# Tuning a minibinder against antitermination protein Q

The starting design is a 64-residue minibinder that rests helix 1, helix 3 and a loop against antitermination protein Q from Erwiniaceae.

Target: MRDISMVLERWGAWAASGDTNIGYPRTAAGLSRLLPASRAGRPSCCDDDGMFINEAMIRLSKHDEYLCAIIEKYYIDGMTLRALEKVLGISYNTVSVRIQQGEAFIQGGLCALDIKLEMDRECQKENILPPKLKLVVS

Starting binder: SKSEEERNRIRIQNRRIFDRFLEVFGIKTDKTDEEIDDLLFFIIDNGIIAKKSIIRYFRLFLNQ

Predicted starting complex, target first:
Amino acid sequence: MRDISMVLERWGAWAASGDTNIGYPRTAAGLSRLLPASRAGRPSCCDDDGMFINEAMIRLSKHDEYLCAIIEKYYIDGMTLRALEKVLGISYNTVSVRIQQGEAFIQGGLCALDIKLEMDRECQKENILPPKLKLVVS
Amino acid sequence: SKSEEERNRIRIQNRRIFDRFLEVFGIKTDKTDEEIDDLLFFIIDNGIIAKKSIIRYFRLFLNQ
């Protein structure tokens, strides 16, 4: 089963990524060289995966703009649950529930569209069923 | 110049993303190479860096 949290972490890195605008005069190029690589601290995803997830995010934004904004602040901007609590003026637990709601909507959107991601081989949930139950189900 | 070389490198890289966007979503367009290059230079000249933002401008340009 797809781990949507791992997927959205990689998507967030992709969504924030890009070349700095170094096609401008030497001053702009100099600034580009001073900035750390945007992907140094997080794994990313390929452009195809990013585009597919962006489609699901657009559907989320049409469904619930507030929920979409929370997902973007959390996964693109890297805001903590505590930071979101302060910024949004809602409890830590409510922030967590809102993130889970957004994750479920995106997961459902990808499933409904039968979207396969390149990163799926790397973003699978561990089987949490007890080993005894696994043997019985065979 | 070196600045112009980097500007052109970014344009070429973003053109590959644009072409992939069309292919992935099966979008057919009658936009010319000149019109597409105008968009790509607009993106560069206005400091639009993040891929999510670049894709948003592609969608607006293509009425998607």

Helix 1 reaches from the target's Asp19 to its Met51, Phe52 and Glu55. The binder's loop and helix 3 follow the target from Trp14 to Thr20, and helix 3 also meets target Asp47, Glu55 and Glu72.

All structures and binding outcomes here are computed, with no experiment behind them. Each candidate mutates the best binder so far, the parent sequence, and its mutations carry forward only if predicted binding improves.

## Candidate 1

I17F enlarges a side chain that only grazes target Asp47 and Met51, while F25L trims one lying against target Met51 and Glu55. Predicted binding is greatly improved, and this becomes the parent sequence.

The binder shifts: Phe17 packs against target Trp14, Asp47 and Met51, and Leu25 keeps only the Glu55 contact. The new ring probably fills underused space, though the pair's effects are not separated here.

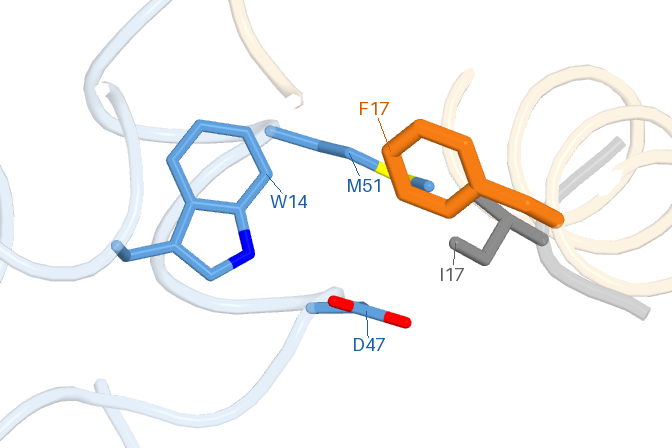
I17F beside target Trp14, Asp47 and Met51, with the old side chain gray, the new one orange and target residues blue. In every panel, a dashed line is a polar contact in that particular model; a bond that most other predictions lack is treated as absent in the text.

## Candidate 2

F17I alone removes the ring from target Trp14, Asp47 and Met51. Predicted binding is sharply reduced. Isoleucine misses Trp14 and hardly reaches the other two, suggesting that the binder's Phe17 is an anchor.

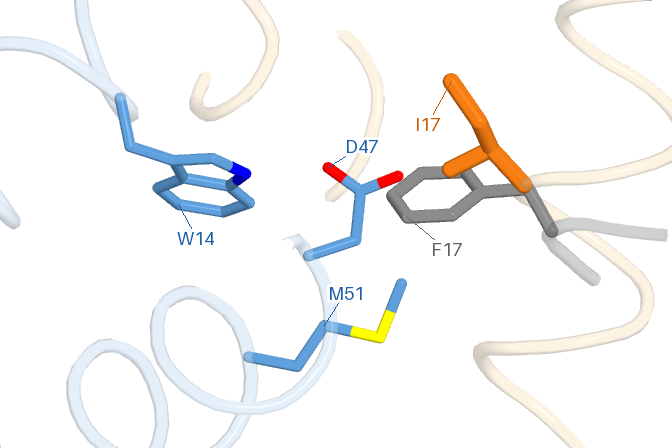
F17I beside target Trp14, Asp47 and Met51.

## Candidate 3

I10N changes a residue brushing target Asp19 and Thr20, and A50Q a loop residue resting on target Ala16. Together they reduce predicted binding. The binder's Asn10 still brushes Asp19 and its Gln50 retains Ala16, but its Lys52 leaves target Trp11. Neither mutation is clearly responsible.

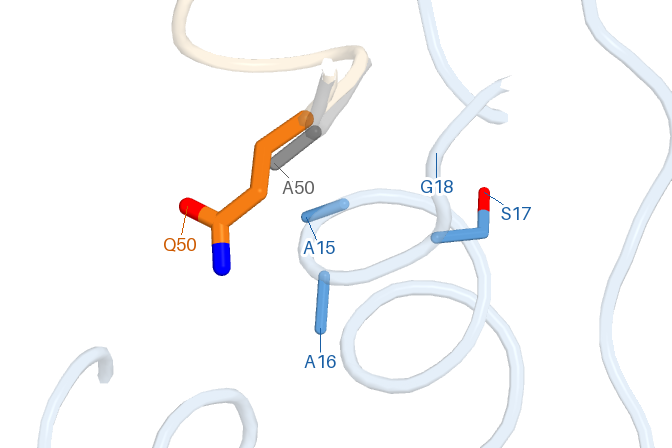
A50Q near target Ala15 through Gly18.

## Candidate 4

This candidate combines F21Y, I49K, S53T and R59Y. In the parent sequence, Phe21 touches target Met51, Ile49 covers target Gly18, Thr20 and Ile22, Ser53 has no steady partner, and Arg59 meets target Glu55 and Ile58. Predicted binding is greatly reduced.

Binder Tyr21 keeps Met51 and Tyr59 engages target Ile58 and Lys62, but Lys49 only skims the target loop. Lost hydrophobic packing there is one plausible cause.

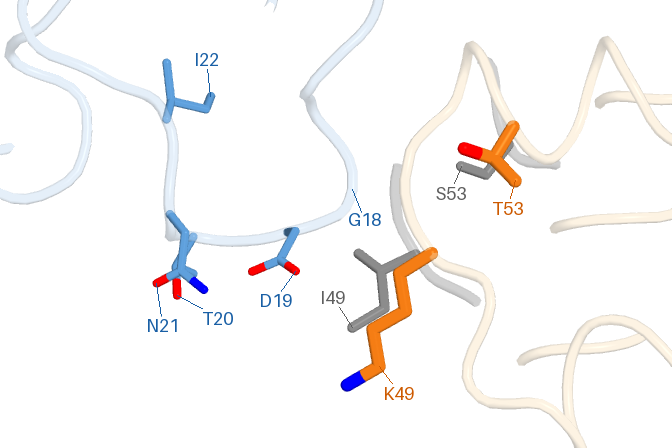
I49K and S53T with target Gly18 through Ile22.

## Candidate 5

L25H alters a contact with target Glu55. K51Y replaces a lysine that lies on target Trp14, pairs with Asp47 and shares backbone hydrogen bonds with Ala15 and Ser17. Predicted binding is strongly reduced, and no reliable pose emerges. Tyrosine might crowd the backbone pairing, but the histidine could also be responsible.

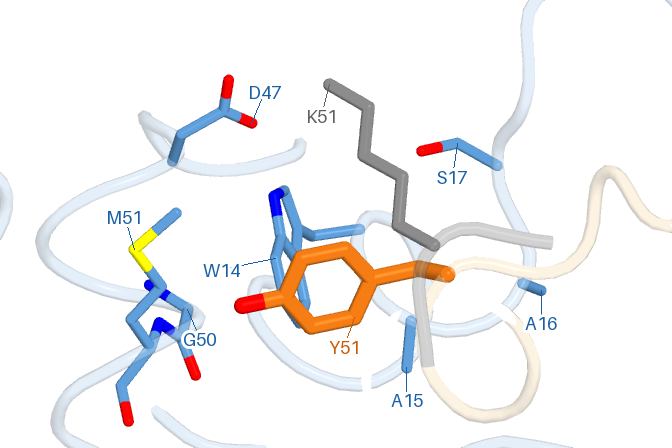
K51Y overlaid on the parent pose near target Trp14, Ser17 and Asp47.

## Candidate 6

E6R reverses the charge of a helix 1 residue with no persistent target contact. Predicted binding is reduced. Arginine finds no partner either, and binder Lys52 loses target Trp11; the contacts offer no clear explanation.

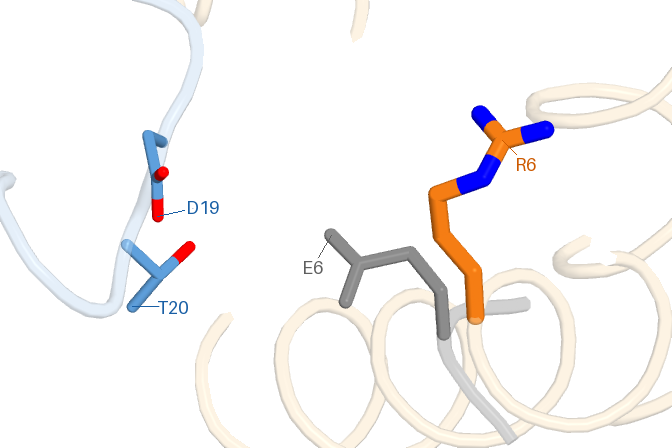
E6R with target Asp19 and Thr20.

## Candidate 7

R59Q replaces the helix 3 arginine that forms a salt bridge with target Glu55 and leans on Ile58. The result is a large reduction in predicted binding. Glutamine scarcely reaches target Asn54, Glu55 and Ile58, so it probably surrenders both charge pairing and packing without compensation.

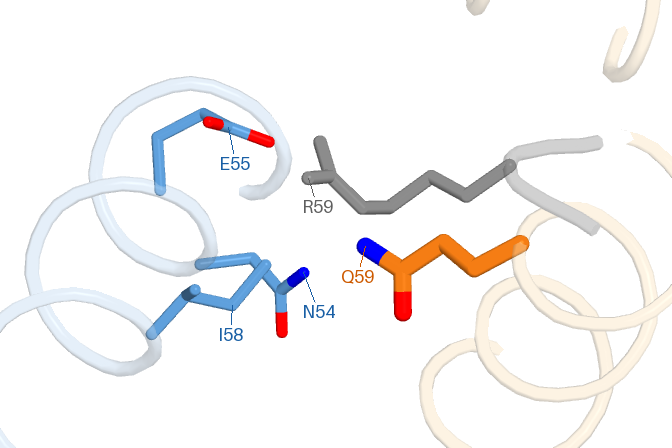
R59Q facing target Asn54, Glu55 and Ile58.

## Candidate 8

F17I and K51I change two residues on target Trp14, V24E a valine against target Asp48, Met51 and Phe52, and I49T an isoleucine on the target loop. Predicted binding is greatly reduced, with no dependable pose. F17I was costly alone, and a glutamate near Asp48 may add repulsion.

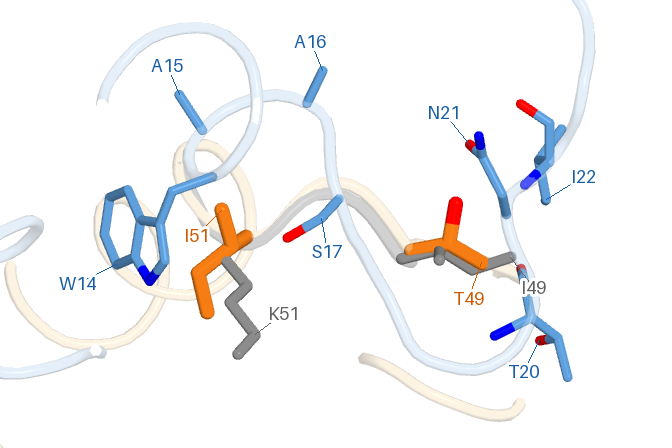
K51I and I49T overlaid on the parent pose near target Trp14, Ser17 and Thr20.

## Candidate 9

F17P and K51R alter the same two Trp14 contacts, alongside R20K at the salt bridge to target Asp48 and L25N beside target Glu55. Again predicted binding is heavily reduced, and the binder cannot be placed with confidence. Proline removes the ring and may distort helix 1, though its share is unknown.

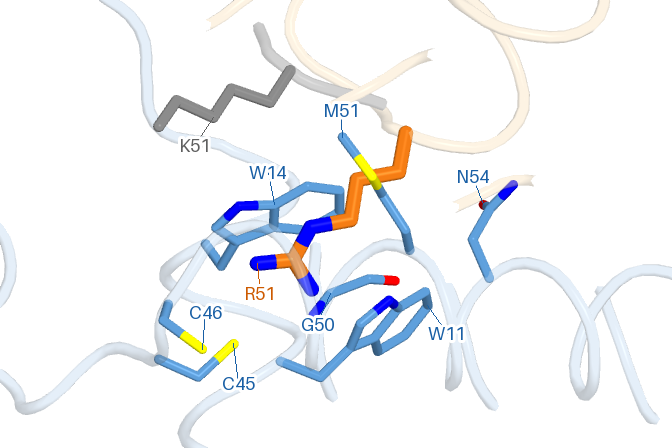
K51R overlaid on the parent pose near target Trp11, Trp14 and Met51.

## Candidate 10

K52Y replaces a helix 3 lysine that lies across target Trp11, Ala15, Glu72 and Ile76, forming a salt bridge with Glu72. Predicted binding is improved, and the mutation joins the parent sequence.

Tyrosine keeps those neighbors and the backbone bond to Ala15, and now hydrogen-bonds to Glu72. A ring with a polar tip likely suits this largely hydrophobic patch with an acidic edge.

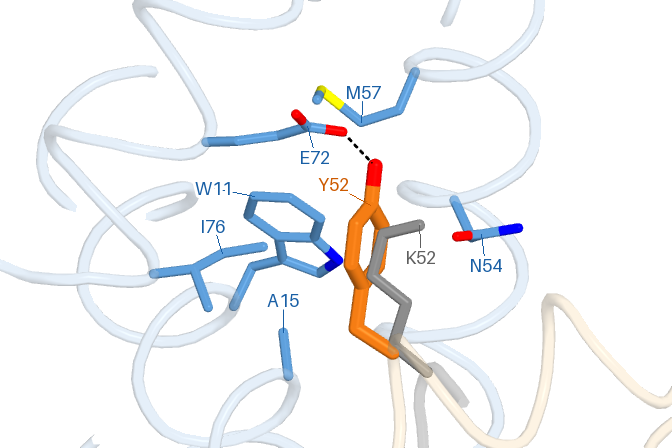
K52Y among target Trp11, Ala15, Glu72 and Ile76.

## Candidate 11

R9N, G47F and I48N change residues lacking steady target contacts, while R20K changes one engaging target Asp48 and Met51. Predicted binding is markedly reduced.

Binder Lys20 preserves both interactions, Asn48 grazes target Asn21 and Arg26, and binder Ile49 leaves target Gly18. Replacing the glycine or its neighbor may reshape the binder's loop, but no mutation is isolated.

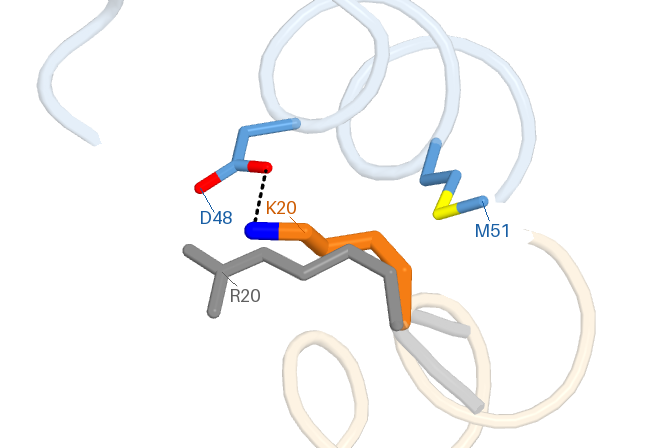
R20K beside target Asp48 and Met51.

## Candidate 12

I55L rearranges a helix 3 side chain resting on target Trp14. Predicted binding is essentially unchanged, so the parent sequence stays. Leucine keeps Trp14 and adds target Asn54, apparently to little effect.

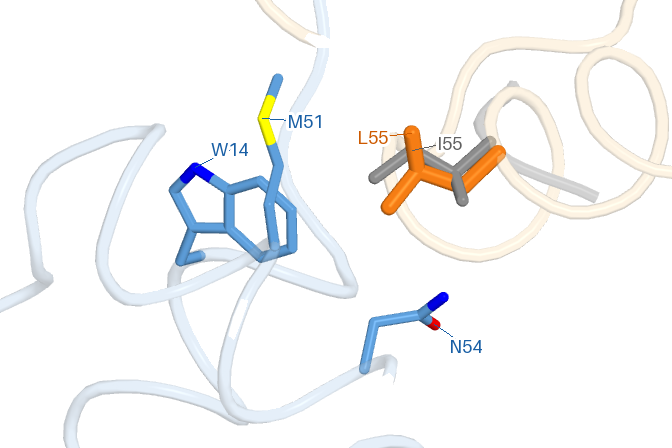
I55L near target Trp14, Met51 and Asn54.

## Candidate 13

K2Y puts a ring near the binder's N-terminus, where lysine has no lasting target contact. It leaves predicted binding about the same. Tyrosine only brushes target Thr20 and Ile22, probably too lightly to matter.

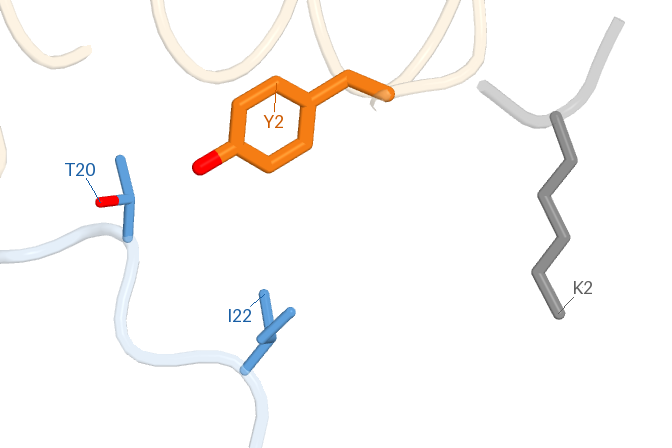
K2Y near target Thr20 and Ile22, with the parent binder overlaid on the new pose.

## Candidate 14

I10H, F21V, I48L and R59E come together. Binder Ile10 grazes target Asp19 and Ile22, Phe21 covers target Met51, Ile48 lacks a steady partner, and Arg59 pairs with target Glu55. Predicted binding is greatly reduced, and the pose is unresolved. Repulsion from Glu55 and thinner packing on Met51 could both contribute.

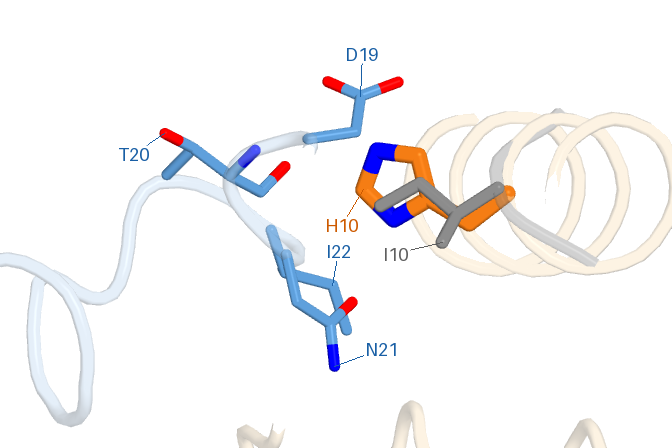
I10H overlaid on the parent pose near target Asp19 through Ile22.

## Candidate 15

I10K introduces a charge where isoleucine lightly touches target Asp19 and Ile22. Predicted binding is effectively unchanged. Lysine makes no steady contact, suggesting that the light touch contributes little.

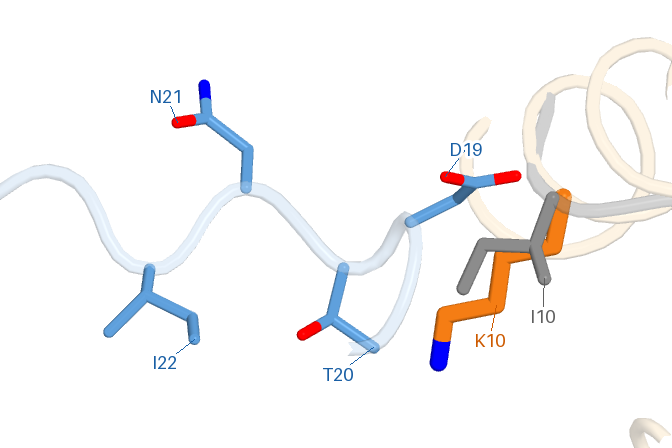
I10K with target Asp19 through Ile22.

## Candidate 16

The mutations are E6V, F21Y, I55L and R59Y. Beforehand, binder Glu6 grazes target Ile22, Phe21 rests on target Met51, Ile55 on target Trp14, and Arg59 meets target Glu55 and Ile58. The combination improves predicted binding and becomes the parent sequence.

Binder Val6 now packs against Ile22, Tyr21 keeps Met51, and Leu55 spans target Trp14, Met51 and Asn54. Binder Tyr59 gives up the salt bridge but holds Ile58 and hydrogen-bonds to target Lys62. Broader packing may explain the gain, though no single mutation can claim it. Both tyrosines also appear in candidate 4, which casts suspicion there on I49K or S53T.

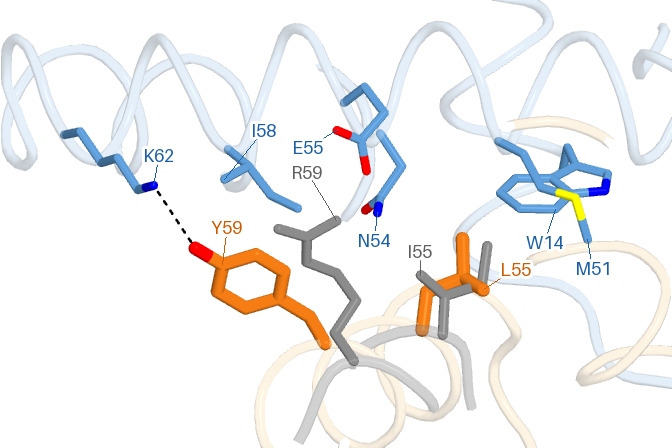
I55L and R59Y along target Trp14, Met51, Asn54, Ile58 and Lys62.

## Candidate 17

K51N shortens the lysine that lies on target Trp14, makes backbone bonds with Ala15 and Ser17, and now pairs with both Asp19 and Asp47. Predicted binding is about unchanged, and lysine is retained.

Asparagine loses the salt bridges but keeps the packing and backbone pairing, adding hydrogen bonds to target Ser17 and the Trp14 backbone. These may compensate for the missing charge.

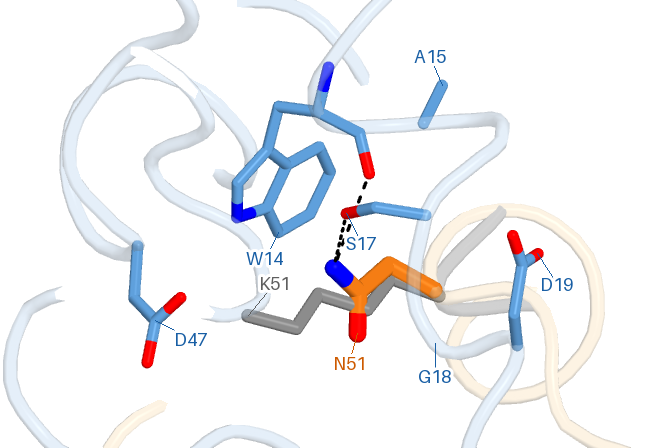
K51N among target Trp14, Ala15, Ser17, Asp19 and Asp47.

## The resulting design

Candidate 16 is the best overall, with predicted binding greatly improved over the start and a confidently modelled interface. It carries E6V, I17F, F21Y, F25L, K52Y, I55L and R59Y.

Final binder: SKSEEVRNRIRIQNRRFFDRYLEVLGIKTDKTDEEIDDLLFFIIDNGIIAKYSILRYFYLFLNQ

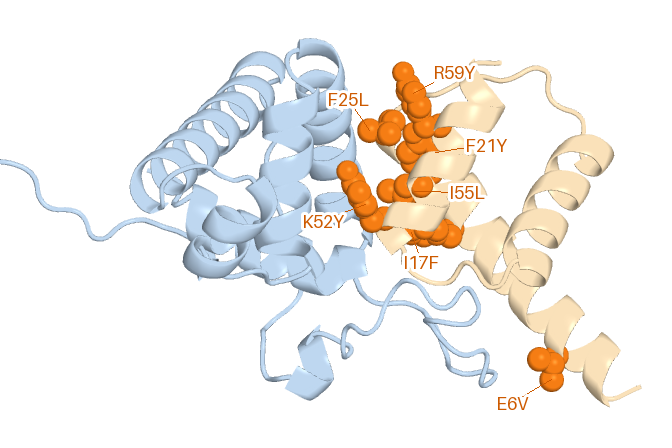
The final complex, with the target pale blue, the binder pale orange and side chains differing from the start as orange spheres.

## What this target wants

The predictions favor hydrophobic cover over target Trp14 and Met51. On the binder, that means phenylalanine at 17, supported by an aromatic at 21 and aliphatic residues at 24, 25 and 55, with a positive residue at 20 facing target Asp48. Binder positions 51 and 52 pair with the target's backbone: lysine or asparagine serves at 51, and tyrosine is preferred at 52. Position 59 appears to need both packing on target Ile58 and a polar partner, as arginine or tyrosine provides.

The predictions disfavor isoleucine at 17, glutamine at 59 and arginine at 6. Combined mutations also caution, less certainly, against acids facing target Asp48 or Glu55, proline in helix 1, and drastic changes to the binder's loop at 47 to 50.